# Shaping a nanobody against an integron cassette protein

Our target was a bacterial integron gene cassette protein, or possibly one domain of it. The site combined strands, loops and a helical patch, mixing charged and aromatic side chains.

Target sequence: MRVILRNPHADDGRDFQYSLTVGREYEVLGLCIDSFRLLNDKDEPILYDTCCFEVSDAAEPEFWVSHDSEEGERYAHPAEWSRPGYFEDWHDGVPAVVACFWRDLERLYPWTAAERRTRRCT

Starting nanobody: QVQLVQSGGGLVQAGGSLRLSCAASVRNFRIYVMGWYRQAPGKQRELVADIDHQGNTDYADSGKGRFTISRDNAKNTVYLQMNRLKPEDTAVYYCHARHVSSAKIVAWGQGTQVTVSS

Structure prediction before any mutation:
Amino acid sequence: MRVILRNPHADDGRDFQYSLTVGREYEVLGLCIDSFRLLNDKDEPILYDTCCFEVSDAAEPEFWVSHDSEEGERYAHPAEWSRPGYFEDWHDGVPAVVACFWRDLERLYPWTAAERRTRRCT
Amino acid sequence: QVQLVQSGGGLVQAGGSLRLSCAASVRNFRIYVMGWYRQAPGKQRELVADIDHQGNTDYADSGKGRFTISRDNAKNTVYLQMNRLKPEDTAVYYCHARHVSSAKIVAWGQGTQVTVSS
């Protein structure tokens, strides 16, 4: 699944231009309610409001584990990332979690991994 | 369930300084990114500064080099030191909190008026 940032301004006045680039395509790493988890321009796995994006490729990875709440709110991520507190541990720099995340990204999202290697070389 | 209470602000002459404070009522302050927005009359809210749980900072160009964001995790408090204030810095300043893994703001402070006279 891929999305393009069209409007970097959320309704509450946030501006995403410091962590994302307008017109740039991002691979969706997972879904959480009304948000996309993206690898931002600082190489951080962050949730962003879906309203700011245009969906350029709606095809969802078969390796996502999906769950719908009774209210119809959807959650879909790789099984490896689905435990509570996984991304909090990532942001805390827990070594095993950080290492696992990058290994899983390379395996599950090869387009993003290749794009970020190219970015670092230019 | 995040509650943010602001203090500081007021009237200051151009070239002066102010320090804003924002105290958070939370169990685990360390998992939040704290920051400041401002809103001038007739304008949209704009980012001023963010500080993450590890102390890494981001500043908007309008205050870069003049404003310093800091946090005290023992007091669950974030600060904005504003130096060399200009009349265009006149606005209501809002602190905010978001989870470290999300760009979604989950709480706003009540707002603090800053007025810079020429």

Every structure and effect here came from computational prediction of the interface, with nothing measured. Numbering runs sequentially along each chain and follows no antibody scheme.

## Design 1: S101H and A103H

We began in the binder's third binding loop, CDR3. Ser101 and Ala103 both hydrogen-bonded, backbone to backbone, with target Leu47, and Ala103 also touched Arg14, Phe16 and Tyr48. Against the start, this variant lost heavily on predicted affinity. No reliable pose emerged, perhaps because histidine rings crowded that pairing.

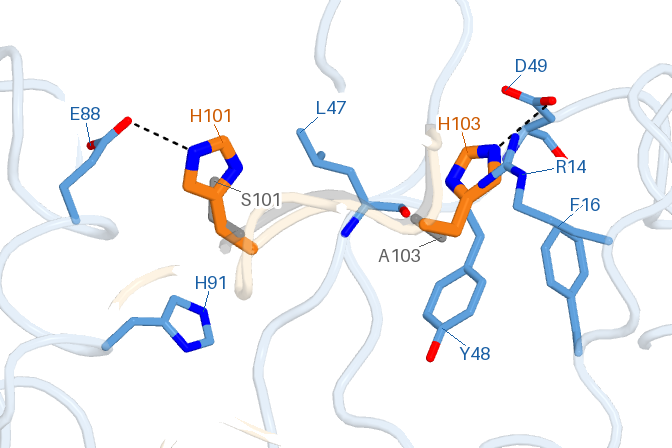
S101H and A103H near target Leu47 and Tyr48, with old side chains gray, new ones orange and target residues blue. In every panel, a dashed line is a polar contact in that particular model; the discussion ignores those that don't recur across predictions.

## Design 2: R30F and S101R

Binder Arg30, in CDR1, had no regular partner, while Ser101 paired with target Leu47. In silico, this looked like a major downgrade. The binder's placement became uncertain, and bulk at 101 was again a suspect.

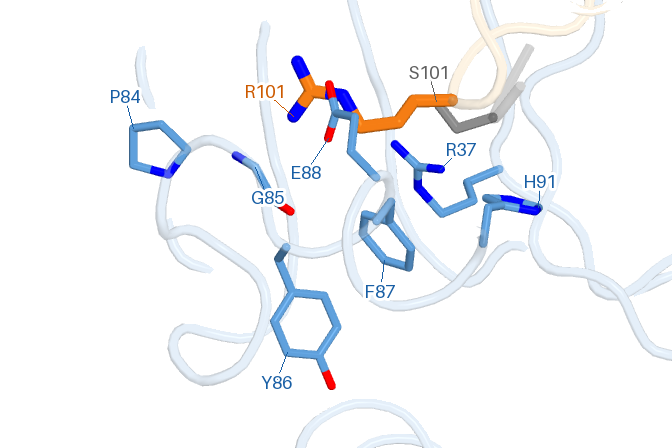
S101R overlaid on the earlier pose, near target Phe87, Glu88 and His91.

## Design 3: Y59S and S102D

Binder Tyr59, in CDR2, grazed target Tyr18, and Ser102 rested against Leu47. The changes probably made no difference to binding. Ser59 had no consistent contact and Asp102 still met Leu47, so little seemed to be gained or lost.

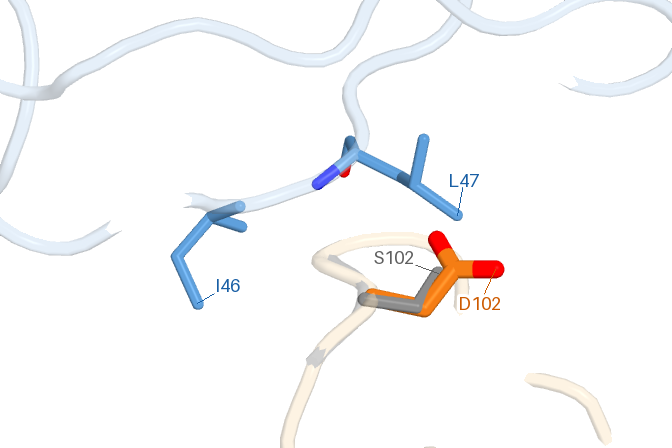
S102D beside target Ile46 and Leu47.

## Design 4: R30Y and A103G

Binder Arg30 lacked a stable contact, whereas Ala103 nestled against target Phe16 and Tyr48. After these changes, predicted affinity was far lower. No dependable pose was found. Glycine may have removed useful packing and made the loop too flexible.

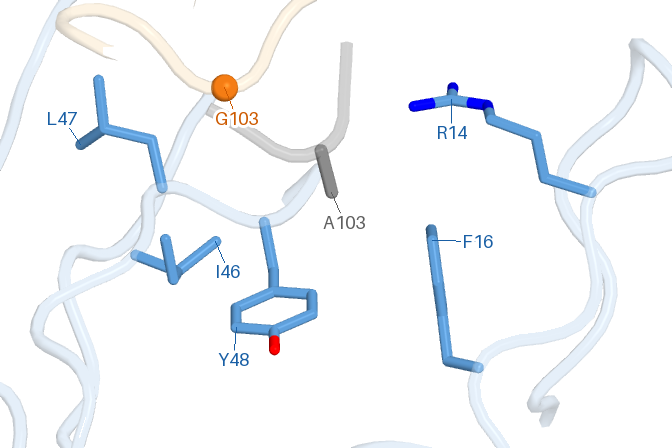
A103G overlaid on the earlier pose, near target Phe16 and Tyr48.

## Design 5: Q54N and D58N

In the binder's CDR2, Gln54 brushed target His91 and Asp92, and Asp58 formed a salt bridge with Lys42. With both replaced, the modelled grip held about steady. The asparagines only skimmed His91 and Tyr18 respectively, suggesting the bridge was dispensable.

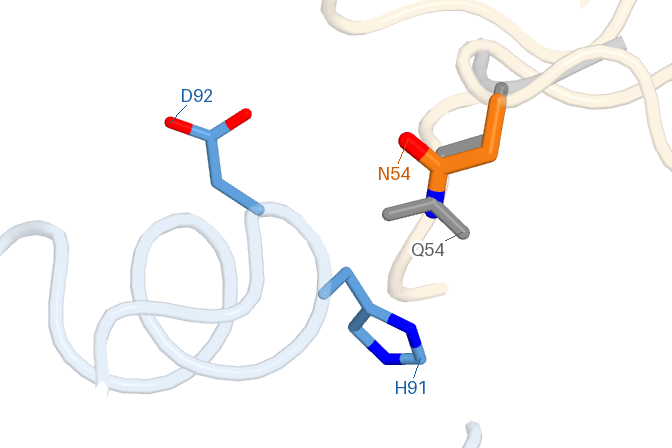
Q54N near target His91 and Asp92.

## Design 6: R30N, S102T and I105F

Binder Arg30 had no settled partner, Ser102 touched target Leu47, and Ile105 leaned on Arg14. Under these changes, computed affinity moved sharply downward. Without a trustworthy pose, we could not single out a cause.

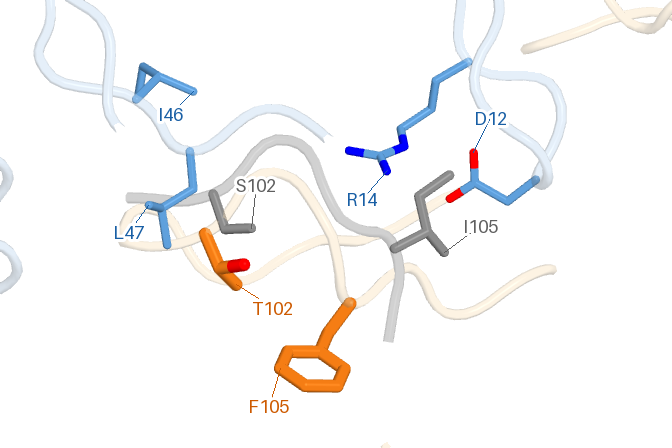
S102T and I105F near target Leu47 and Arg14.

## Design 7: H53Y, A103G and I105A

Binder His53 hydrogen-bonded to the backbone of target His91, Ala103 lay against Phe16 and Tyr48, and Ile105 met Arg14. Against the start, still the best design so far, this variant lost badly on predicted affinity. Its pose was unresolved, as with the earlier Gly103 design, pointing tentatively to that shared change.

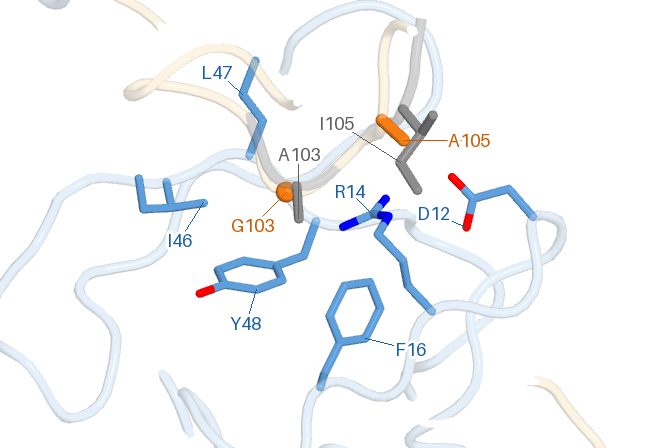
A103G and I105A near target Arg14, Phe16 and Tyr48.

## Design 8: S101T and A103D

Binder Ser101 and Ala103 flanked the backbone pairing with target Leu47, and Ala103's backbone also bonded to Arg14. Checked in silico, this looked like an upgrade, and both changes were carried forward.

The pairing survived. Thr101, just one methyl group larger, now packed against target Phe87, Glu88 and His91, while Asp103 added a salt bridge to Arg14. Either could have helped, since both added contacts without much bulk.

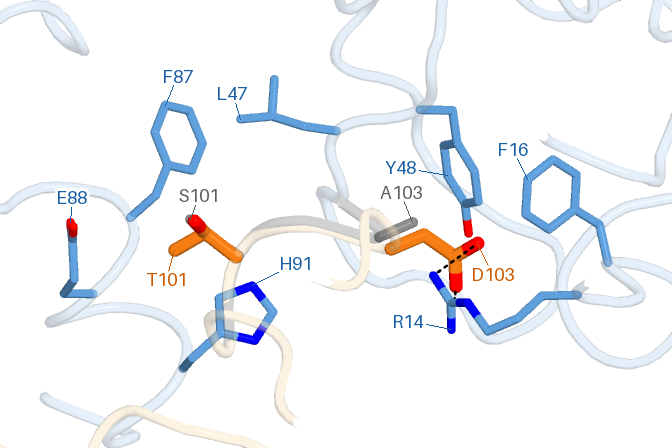
S101T and A103D among target Arg14, Leu47, Phe87, Glu88 and His91.

## Design 9: D103A and V106L

Binder Asp103 held that bridge to target Arg14, while Val106 had no lasting contact. Compared with Design 8, these changes probably left binding much the same. Ala103 lost its bonds to Arg14 but kept the aromatic packing and Leu47 pairing, and Leu106 found no partner. That suggested Thr101 had supplied much of the earlier gain.

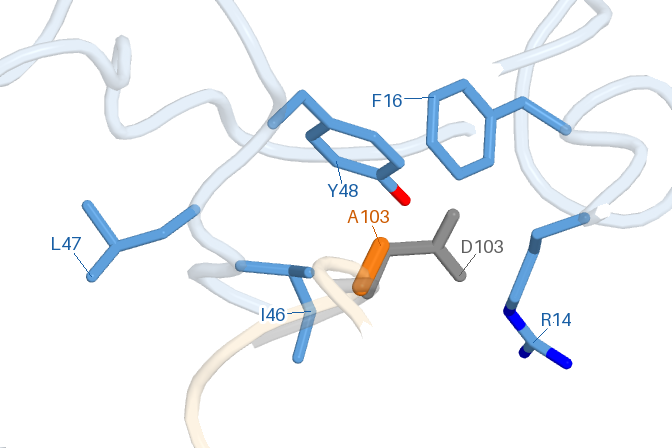
D103A near target Arg14, Phe16 and Tyr48.

## Design 10: R30Y and S102G

In the best design so far, binder Arg30 formed a salt bridge with target Asp92, and Ser102 lay against Leu47. After these changes, predicted affinity was lower. Tyr30 hydrogen-bonded to Asp92 and packed against it, while Gly102 only grazed Ile46 and Leu47. The lost charge pair or the thinner packing could have been responsible.

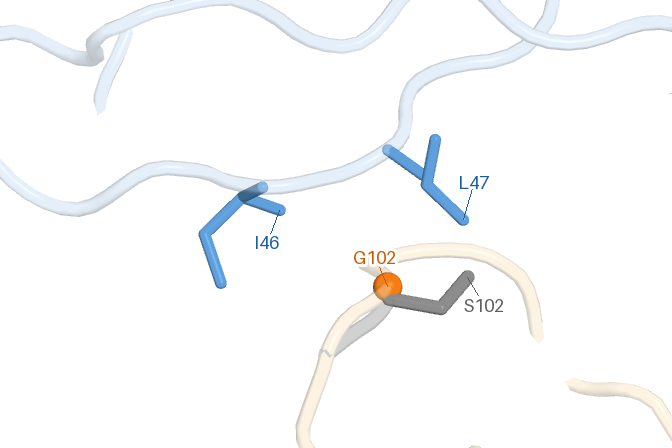
S102G beside target Ile46 and Leu47.

## Design 11: D58R and S102Q

Binder Asp58 now only brushed target Lys42, and Ser102 contacted Leu47. With these changes present, the modelled hold loosened. Arg58 skimmed Tyr18 and Gln102 still met Leu47. A positive charge near Lys42 may have been unwelcome, though the contacts gave no clear explanation.

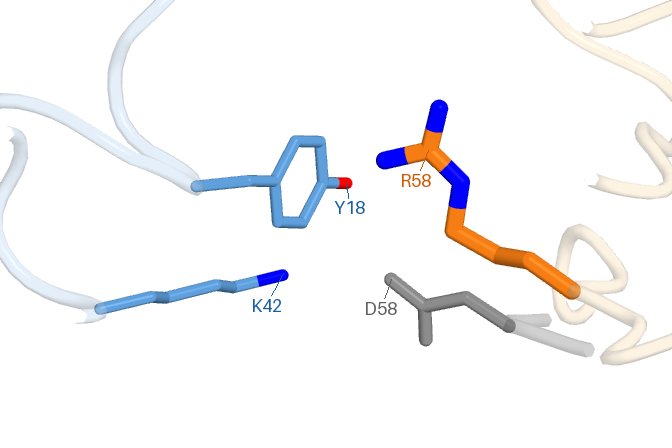
D58R near target Tyr18 and Lys42.

## Design 12: D52N and H99F

Binder Asp52, in CDR2, had no steady partner, and His99 packed against target Glu88. Under these changes, predicted affinity moved upward, making this the best design so far.

Neither new side chain made a consistent contact, so the benefit was probably indirect. Binder framework residues Gln44 and Arg45 engaged target His9 and Gly13, and His53 switched its hydrogen bond to Asp92. Binder Arg98 also no longer sat close to the like-charged target Arg14.

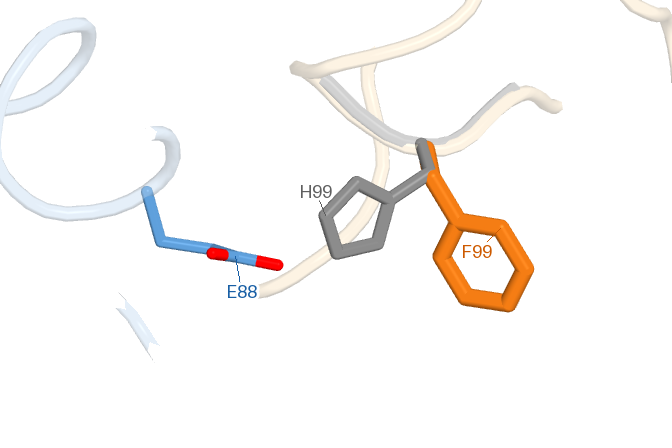
H99F near target Glu88.

## Design 13: Q54N and D103R

Binder Gln54 now bonded to the backbone of target Asp92, and Asp103 paired with Arg14. Against Design 12, the variant lost heavily on computed affinity, with no credible pose. Q54N had been tolerated earlier, so the likelier cause was a long, positive side chain at 103, near Arg14.

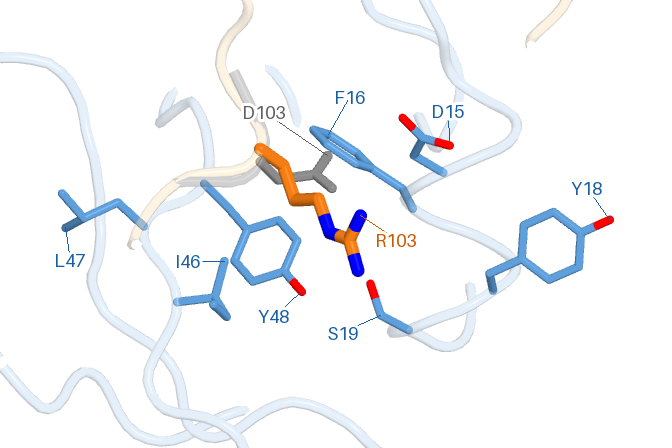
D103R near target Phe16, Leu47 and Tyr48.

## Design 14: H53Y, K104R and I105V

Binder His53 hydrogen-bonded to target Asp92, Lys104 formed a salt bridge with Asp34, and Ile105 packed against Arg14. In silico, this looked like an upgrade, and all three changes were kept.

Arg104 bridged both Asp34 and Asp49 and hydrogen-bonded to Ser35, as suits arginine's broad, charged tip. Tyr53 lost steady contact and Val105 scarcely reached Arg14, while binder Arg30 regained its bridge to Asp92. Arg104 was the most plausible contributor, but was never tested alone.

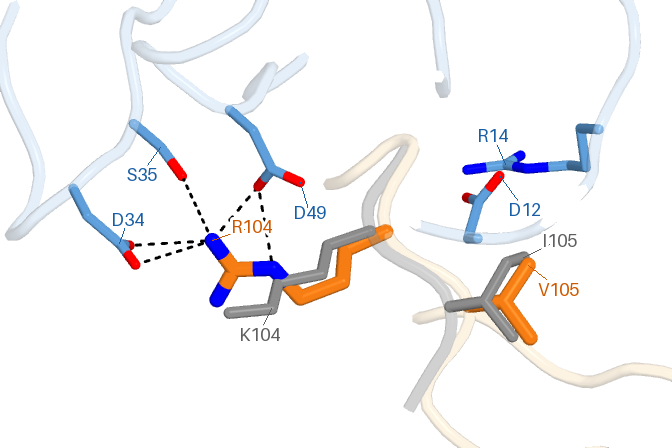
K104R and I105V near target Arg14, Asp34, Ser35 and Asp49.

## Design 15: Q54E and S102G

Binder Gln54 hydrogen-bonded to target Asp92, and Ser102 lightly touched Ile46 and Leu47. Compared with Design 14, these changes probably impaired binding severely. No firm pose remained. Glutamate might have repelled Asp92, and glycine might have slackened the loop.

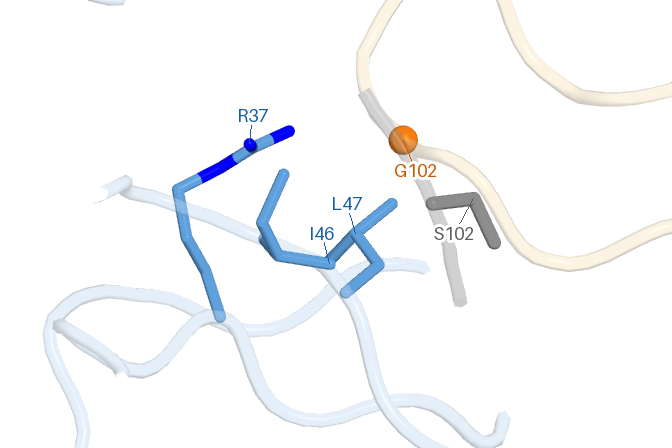
S102G near target Arg37, Ile46 and Leu47.

## Design 16: Q54Y and R98F

Binder Gln54 bonded to target Asp92, while Arg98, in CDR3, just reached Ile46. After these changes, predicted affinity was far lower. The pose was too uncertain to show whether either aromatic ring clashed.

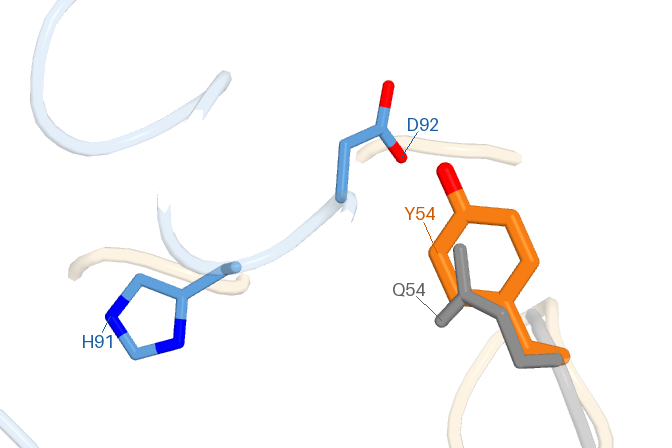
Q54Y overlaid on the earlier pose, near target His91 and Asp92.

## What this target wants from a binder

Design 14 was the best overall, with a confidently modelled interface and far better predicted binding than the start. It carried D52N, H53Y, H99F, S101T, A103D, K104R and I105V.

Final sequence: QVQLVQSGGGLVQAGGSLRLSCAASVRNFRIYVMGWYRQAPGKQRELVADINYQGNTDYADSGKGRFTISRDNAKNTVYLQMNRLKPEDTAVYYCHARFVTSDRVVAWGQGTQVTVSS

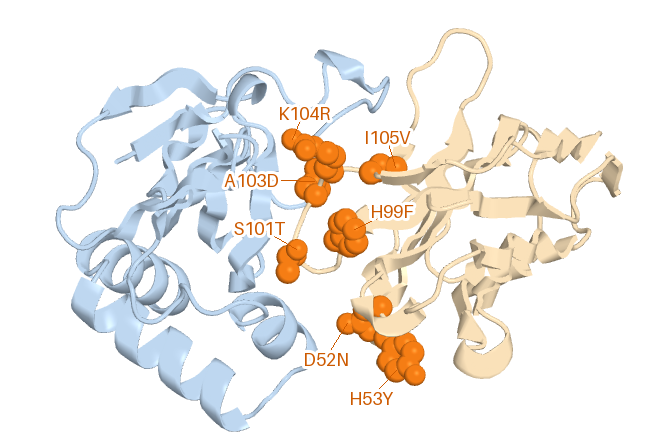
The final complex, with the target pale blue, the binder pale orange and changed side chains as orange spheres.

The predictions favored a CDR3 whose backbone paired with target Leu47 through positions 101 and 103. They favored threonine at 101, against Phe87, Glu88 and His91, and a compact aspartate or alanine at 103, beside Tyr48. Arginine at 104 suited the acidic Asp34 and Asp49. Around this core, binder Arg30 and Gln54 engaged target Asp92, while framework Tyr37, Gln44, Arg45 and Trp108 gathered around Arg14.

The predictions disfavored designs with bulky residues at 101 or 103, glycine at 102 or 103, or glutamate or tyrosine at 54. Because changes always came in groups, each of these preferences remained an inference.